Scientist: Which surface of the target, a DUF4326 domain-containing protein from unclassified Caudoviricetes, does this antibody Fv cover?

Target: MTAKGRVLNMKRDGYPADAVCIDRGTAYGNPYVIGVHGKTRDEVCDLHMEYARKRAAENPAWLEYLRGKDIVCYCKPKRCHGDNYTILLYGDAS

Starting design: VH: QVQLVQSGAEVKKPGSSVKVSCKASGGTFSDYPIHWVRQAPGQGLEWIGRIFPLYDAANYNQKFKGRATITADKSTSTAYMELSSLRSEDTAVYYCARDEITSESGLAYWGQGTLVTVSS VL: QIQLTQSPSSLSASVGDRVTITCSASSSIPPIYWYQQKPGKAPKAWIYYTNNLASGVPSRFSGSGSGTDYTLTISSLQPEDFATYYCQQNLSTSWTFGGGTKVEIK

Predicted complex (target, then binder):
């Protein structure tokens, strides 16, 4: 059983070995921007969840690559699209 | 549309430094990482590093850590790459590039390139 | 650091030929990107997430692969397809381009 990966903040938590960056410029970025696609962080993260479900259904290897790995962003402890990956992989927020 | 316009070509002596600029127009500057990629004559593409202006956070290819400094000025929508202790093998075209947040295309927008020639 | 090895480094082909270019990673990576570059020009985004064509890319291009082995295929080569193609991965802080495959007119 593979241990759950953590959702980390790059500036607060550092960048662990073998962690995957999920910011905008990686295959795992949130394409939705607060103030452009939604008014709030919750709205753009909700949009990302639907996007991520569709992407994972079309290409399961894309999401499965993250299983068991820490992922890093700049958002935590605020809600982050990285939390959506945790839900899709493990069935609960990390 | 996003456009990236780079500073002009430079001729430098070994041991000196160069600072290349990349001015972005169109779209929101601070929400998108700007990457620097170089290409020596007849050679392939080599990633130098990137800056995420919103967080003022830079990441570097280890090969260039200690020599490259990547910065951004949000007020002018301009990114900079400075490379110090220049050698002849640093002769290359230097590109800036960025991904559009709603695009899945990777590095979708590229500057025109800046030729930096290092010769004695 | 992930290394990407493209093969072949160059090839000569005629208009109408089927062309296949490979990209092999030193370890398993997420879905990759492909770029087209013509001489004197900046690279253009070409294929993202292994098999999705960027906007304006003709349907004769396709991508496939997973894990360590990826391909770009041109089903019927056209004159405008003569260029250098690069694969790229953006895992972690170890962003890497392949060495490129130059496609030339026979």
């Amino acid at each position: 059983m593979t241990a759950k990966g953590r959702v980390l903040n790059m500036k607060r938590d550092g960048y662990p070995a073998d962690a995957v960056c999920i910011d905008r410029g990686t295959a795992y970025g949130n394409p939705y921007v607060i103030g452009v696609h939604g008014k709030t962080r919750d709205e753009v993260c909700d949009l990302h969840m639907e996007y991520a479900r569709k992407r994972a259904a079309e290409n399961p290897a894309w999401l499965e690559y993250l299983r068991g790995k820490d992922i890093v962003c700049y958002c935590k402890p605020k809600r982050c699209h990285g939390d959506n990956y945790t839900i899709l992989l493990y069935g609960d927020a990390s | 549309q996003v456009q990236l316009v780079q500073s002009g070509a430079e001729v430098k002596k070994p041991g000196s430094s160069v600072k290349v600029s990349c001015k972005a127009s169109g779209g929101t500057f601070s929400d998108y990482p700007i990457h620097w990629v170089r290409q020596a004559p007849g050679q392939g593409l080599e990633w130098i590093g990137r800056i995420f202006p919103l967080y003022d956070a830079a990441n570097y290819n280890q090969k260039f850590k200690g020599r490259a400094t990547i910065t951004a000025d949000k007020s002018t929508s301009t990114a900079y790459m400075e490379l110090s202790s220049l050698r002849s093998e640093d002769t290359a075209v230097y590109y800036c590039a960025r991904d559009e947040i709603t695009s899945e295309s990777g590095l979708a927008y590229w500057g025109q390139g800046t030729l930096v020639t290092v010769s004695s | 650091q992930i290394q990407l090895t493209q093969s072949p480094s160059s090839l000569s082909a005629s208009v109408g030929d089927r062309v296949t270019i490979t990209c092999s990673a030193s370890s398993s990576i997420p879905p990759i990107y492909w770029y087209q570059q013509k001489p004197g020009k900046a690279p253009k985004a070409w294929i993202y997430y292994t098999n999705n064509l960027a906007s304006g890319v003709p349907s004769r291009f396709s991508g496939s692969g997973s894990g360590t082995d990826y391909t770009l295929t041109i089903s019927s080569l056209q004159p405008e397809d003569f260029a250098t193609y690069y694969c790229q991965q953006n895992l972690s802080t170890s962003w890497t381009f392949g060495g490129g495959t130059k496609v030339e007119i026979k």

Colleague: Mostly loops, with some flanking helices. The heavy chain meets target K11, D23, R24 and Y74, while the light chain lies across target Y15, A27, W62 and Y65. All structures and binding outcomes here are predicted, not measured. Numbering runs sequentially along each chain, and binder residues are marked heavy or light.

Scientist: What happens in the first round, with heavy D56→E + light S92→F?

Colleague: Computed binding goes down. Light S92 hydrogen-bonds to and rests against target Y15, and heavy D56 grazes target K11. The mutant has no reliable placement. Phenylalanine cannot make serine's side-chain hydrogen bond, which may matter, but neither mutation is isolated.

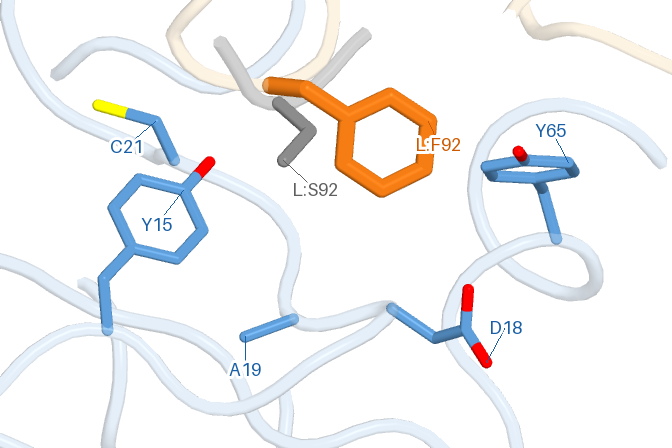
Light S92→F near target Y15 and Y65, with the old side chain gray, the new orange and target residues blue. Dashes in these pictures mark polar contacts in a single prediction; the description keeps to bonds found in a majority of the models.

Scientist: And heavy D56→Y + light L91→Y?

Colleague: This pair also lowers computed binding, so the starting design stays. Light L91, in CDR-L3, sits against target V20 and Y65. Tyrosine may be too bulky there, but without a dependable pose the cause remains open.

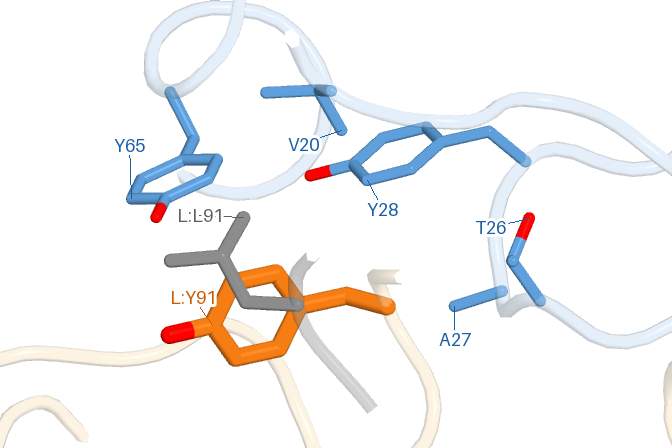
Light L91→Y near target V20, Y28 and Y65.

Scientist: What about light P31→L?

Colleague: Computed binding goes up sharply, making this the best design so far. In CDR-L1, the proline touches target W62, whereas leucine reaches both W62 and A27. Neighboring light P30 gains a backbone hydrogen bond to target N59 and contact with target A61 and W62, although light L91 leaves target V20. The longer, more flexible leucine probably fills this hydrophobic patch better and lets the loop settle against the helix.

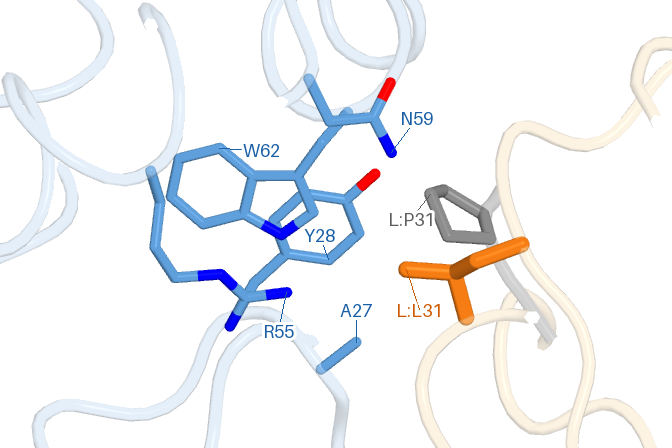
Light P31→L near target A27, N59 and W62.

Scientist: Building on that, light L31→I + light T93→P?

Colleague: Computed binding holds about level, and neither is kept. Isoleucine, branched nearer the backbone, retains target A27 but loses W62, so that contact seems dispensable in this pairing. At light 93, proline leans on target Y15 just as threonine does.

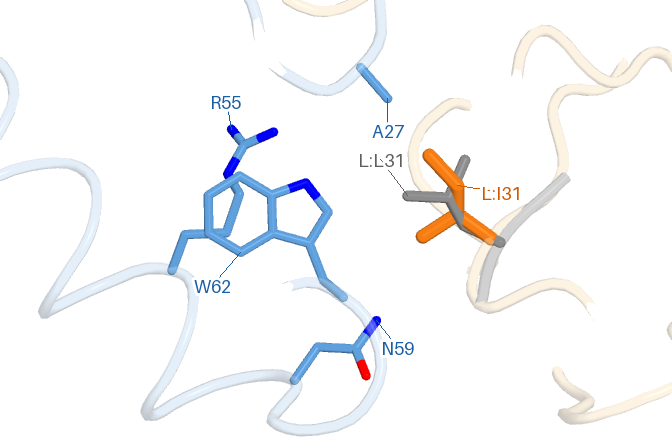
Light L31→I near target A27 and W62.

Scientist: How does heavy Y55→L fare?

Colleague: It sends computed binding down. Both residues at this CDR-H2 position make a backbone hydrogen bond to target K11 and touch target Y74. However, heavy A57 loses its own contact with that tyrosine, while heavy I101 gains target V33. The aromatic ring may support the loop against target Y74 better than leucine can.

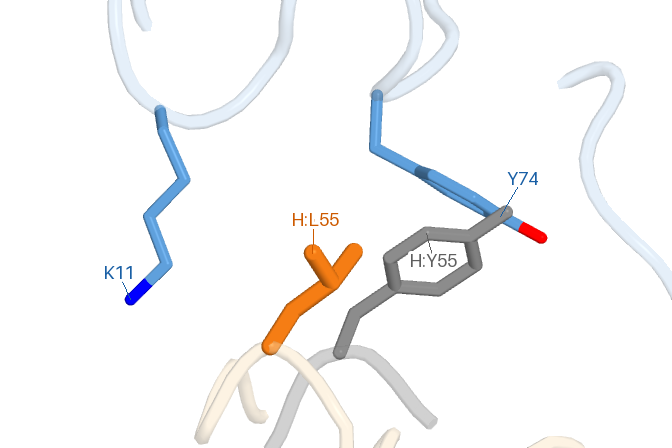
Heavy Y55→L beside target K11 and Y74.

Scientist: What comes of heavy P33→Y + heavy T102→N?

Colleague: Computed binding drops. Heavy P33 lies against target R24 and G25; tyrosine keeps G25 and hydrogen-bonds to target D23. Heavy 102, previously without a steady partner, bonds to the backbones of target R24 and G29. But heavy F52 loses target D23, and the backbone hydrogen bonds from heavy Y55 to target K11 and light P30 to target N59 disappear. The new bonds apparently fail to repay those losses.

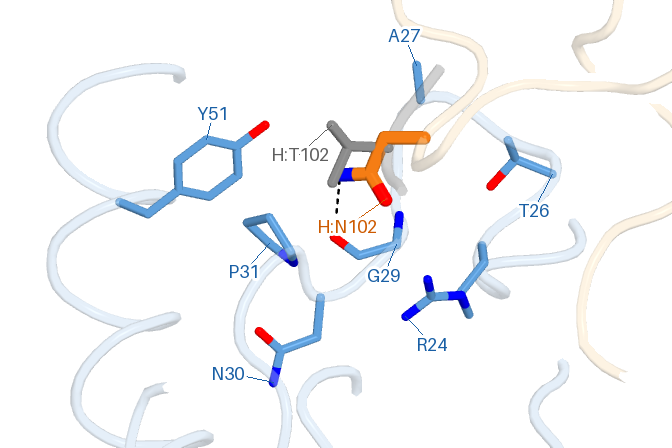
Heavy T102→N near target R24, G29 and P31.

Scientist: And heavy D31→N?

Colleague: There is little change in computed binding, so it is not adopted. The CDR-H1 aspartate only brushes target R24 and V33. Asparagine adds a backbone hydrogen bond to R24, perhaps offset by removing a negative charge near that arginine.

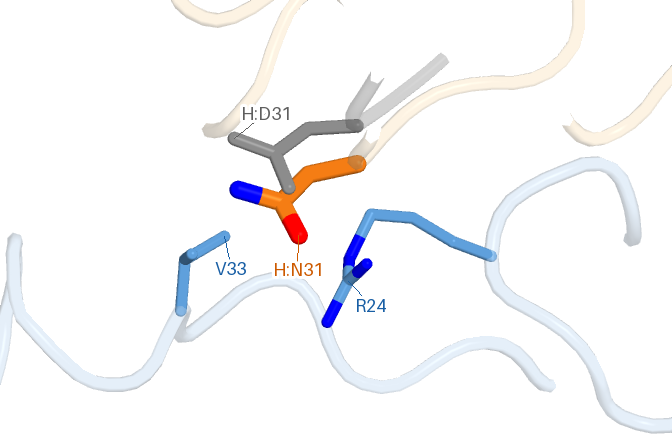
Heavy D31→N beside target R24 and V33.

Scientist: What does light A54→Q do?

Colleague: Computed binding stays about the same. Neither side chain at this CDR-L2 position steadily reaches the target, and alanine remains.

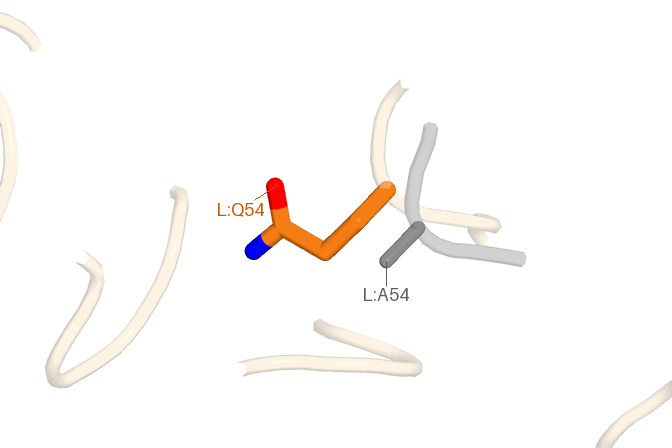
Light A54→Q, with no target residue close enough to draw.

Scientist: How about heavy D56→S?

Colleague: Again, computed binding hardly moves, and the mutation is left out. Serine gives up aspartate's faint touch on target K11, suggesting that contact contributes little.

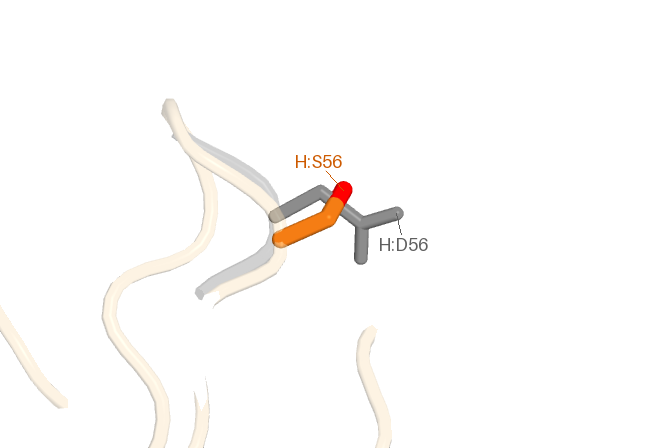
Heavy D56→S, with no target residue in drawing range.

Scientist: And heavy D56→E + heavy S103→T?

Colleague: Computed binding is essentially unchanged, so neither carries forward. Glutamate loses the marginal contact with target K11, and heavy 103 has no steady partner either way. Tolerance of glutamate here hints that light S92→F is the problem in the first round, though the backgrounds differ.

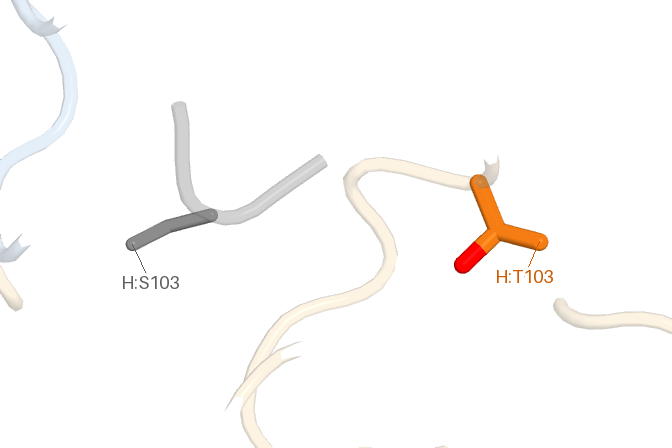
Heavy S103→T, with the old binder overlaid on the new pose and no target residue near enough to draw.

Scientist: What follows from heavy F52→N + heavy T102→L?

Colleague: About the same computed binding, and both are set aside. Heavy F52 rests on target D23 and R24, while asparagine hydrogen-bonds to D23, plausibly an even trade on this charged loop. Heavy L102 only skims target P31 and H37, where threonine has no steady contact.

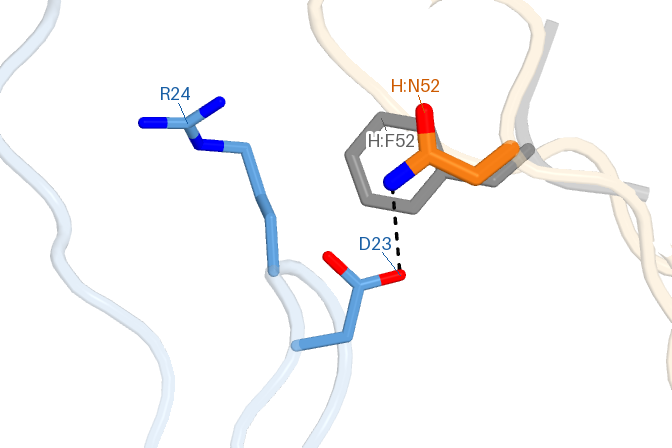
Heavy F52→N beside target D23 and R24.

Scientist: And heavy I101→L?

Colleague: That leaves computed binding roughly level, and isoleucine stays. This CDR-H3 position swaps a glancing contact with target P31 for one with R24. Light Y49 gains target A27 and light L91 a backbone hydrogen bond to target Y65, without evident benefit.

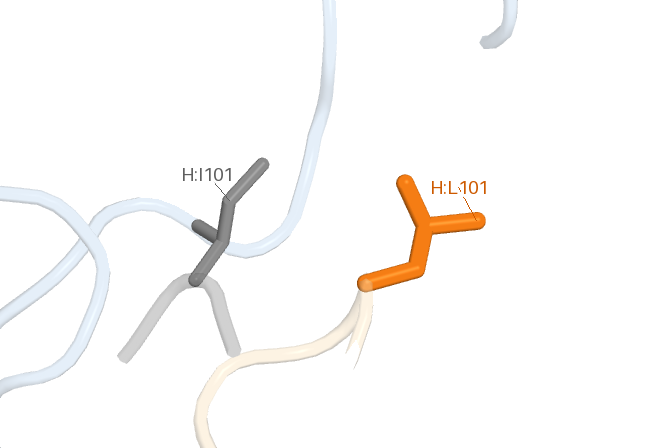
Heavy I101→L, with the old binder overlaid on the new pose and no target residue in drawing range.

Scientist: What about heavy A57→T + light T93→P?

Colleague: Computed binding goes up, and both join the best design so far. Heavy A57 touches only target Y74. Threonine, offering a methyl and a hydroxyl, keeps that contact, adds target M10 and hydrogen-bonds to target K11. Light 93 stays against target Y15.

Elsewhere, heavy N59 meets target Y15, heavy S103 meets target T26, and heavy T102 bonds backbone to backbone with target R24. Heavy E104 loses its hydrogen bond to target Y51, light L31 leaves target A27, and light W95 leaves target G25. The new contacts make threonine a plausible contributor, but no variant separates it from the proline.

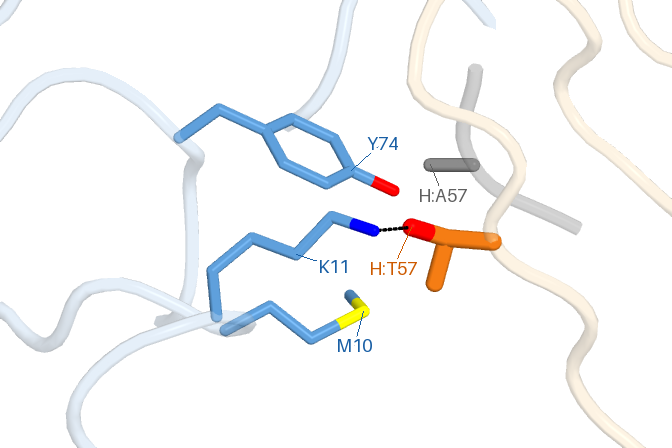
Heavy A57→T beside target M10, K11 and Y74.

Scientist: On that design, heavy D31→N + light A54→Q?

Colleague: Computed binding shows no real shift, and neither is retained. Heavy D31 now forms a salt bridge with target R24, which asparagine merely grazes, so that bridge appears to add little. Light 54 still has no steady contact.

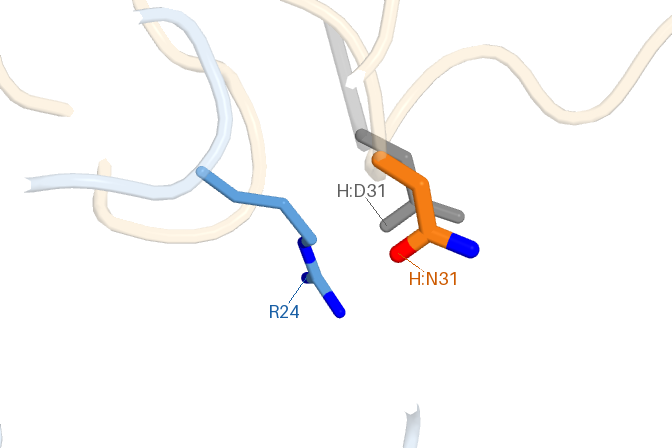
Heavy D31→N beside target R24.

Scientist: How does heavy R50→M + heavy F52→K turn out?

Colleague: Computed binding falls. Heavy R50 forms a salt bridge with target D23, whereas methionine lies against target G25. Lysine replaces phenylalanine's packing on D23 with a salt bridge and also touches target R24. The pose shifts, and despite new contacts elsewhere, heavy Y55 loses target K11 and Y74. Where the positive charge sits may matter as much as having one.

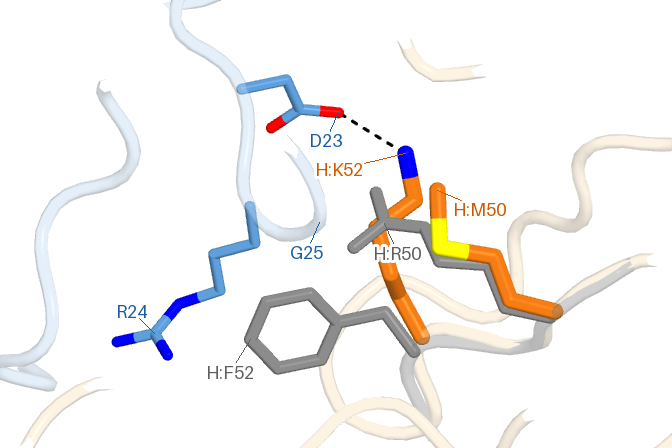
Heavy R50→M + heavy F52→K near target D23, R24 and G25, with the old binder overlaid on the new pose.

Scientist: And heavy R50→K + light Y49→N?

Colleague: Computed binding goes down. Lysine preserves the salt bridge to target D23, and light 49 exchanges ring packing against target R55 for a hydrogen bond. Contacts around target R24 and G25 rearrange, with heavy T102 losing its backbone bond, and heavy N59 leaves target Y15. Losing arginine's broad charged group, tyrosine's ring or both could be responsible.

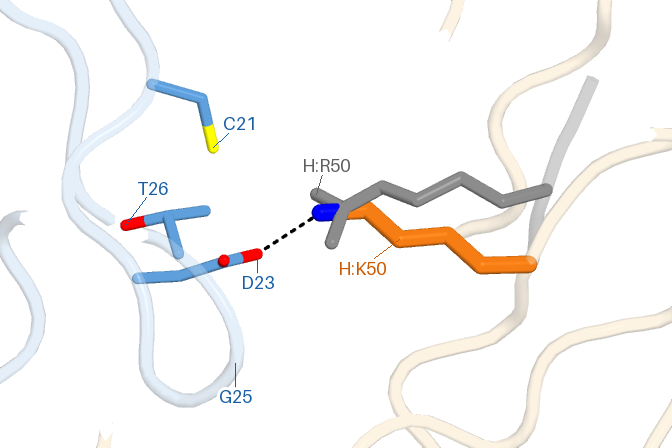
Heavy R50→K near target D23, G25 and T26.

Scientist: Which design is best overall?

Colleague: The one carrying light P31→L + heavy A57→T + light T93→P. Its computed binding is far above the start's, with moderate confidence in the predicted interface.

Final design: VH: QVQLVQSGAEVKKPGSSVKVSCKASGGTFSDYPIHWVRQAPGQGLEWIGRIFPLYDTANYNQKFKGRATITADKSTSTAYMELSSLRSEDTAVYYCARDEITSESGLAYWGQGTLVTVSS VL: QIQLTQSPSSLSASVGDRVTITCSASSSIPLIYWYQQKPGKAPKAWIYYTNNLASGVPSRFSGSGSGTDYTLTISSLQPEDFATYYCQQNLSPSWTFGGGTKVEIK

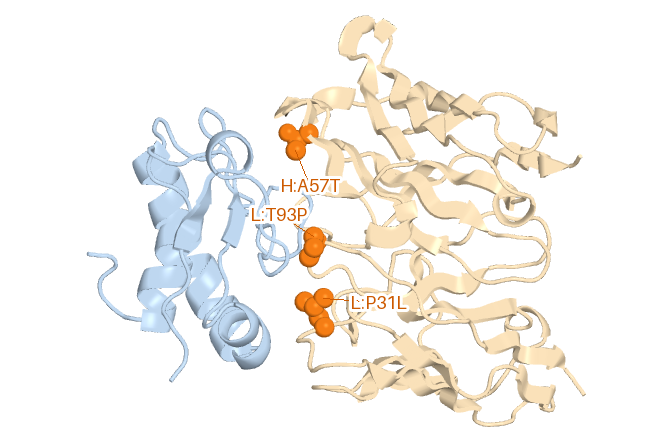
The final complex, with the target pale blue, the binder pale orange and side chains changed from the start as orange spheres.

Scientist: So what does this target want from a binder?

Colleague: The predictions most clearly favor a branched hydrophobic side chain such as leucine at light 31, with light P30 seated against target A61, W62 and Y65. They also favor an aromatic heavy Y55 by target K11 and Y74, and small, polar heavy T57 paired with light P93. Positively charged heavy R50 facing target D23 and aromatic light Y49 against target R55 look worth keeping, though that evidence comes from paired mutations.

With the same caveat, they disfavor large aromatics at light 91, light 92 and heavy 33. The substitutions tried at heavy 31, heavy 101 and light 54 barely affect computed binding. Extra hydrogen bonds alone promise no predicted gain, especially when the contacts around target K11 and Y74 loosen in exchange.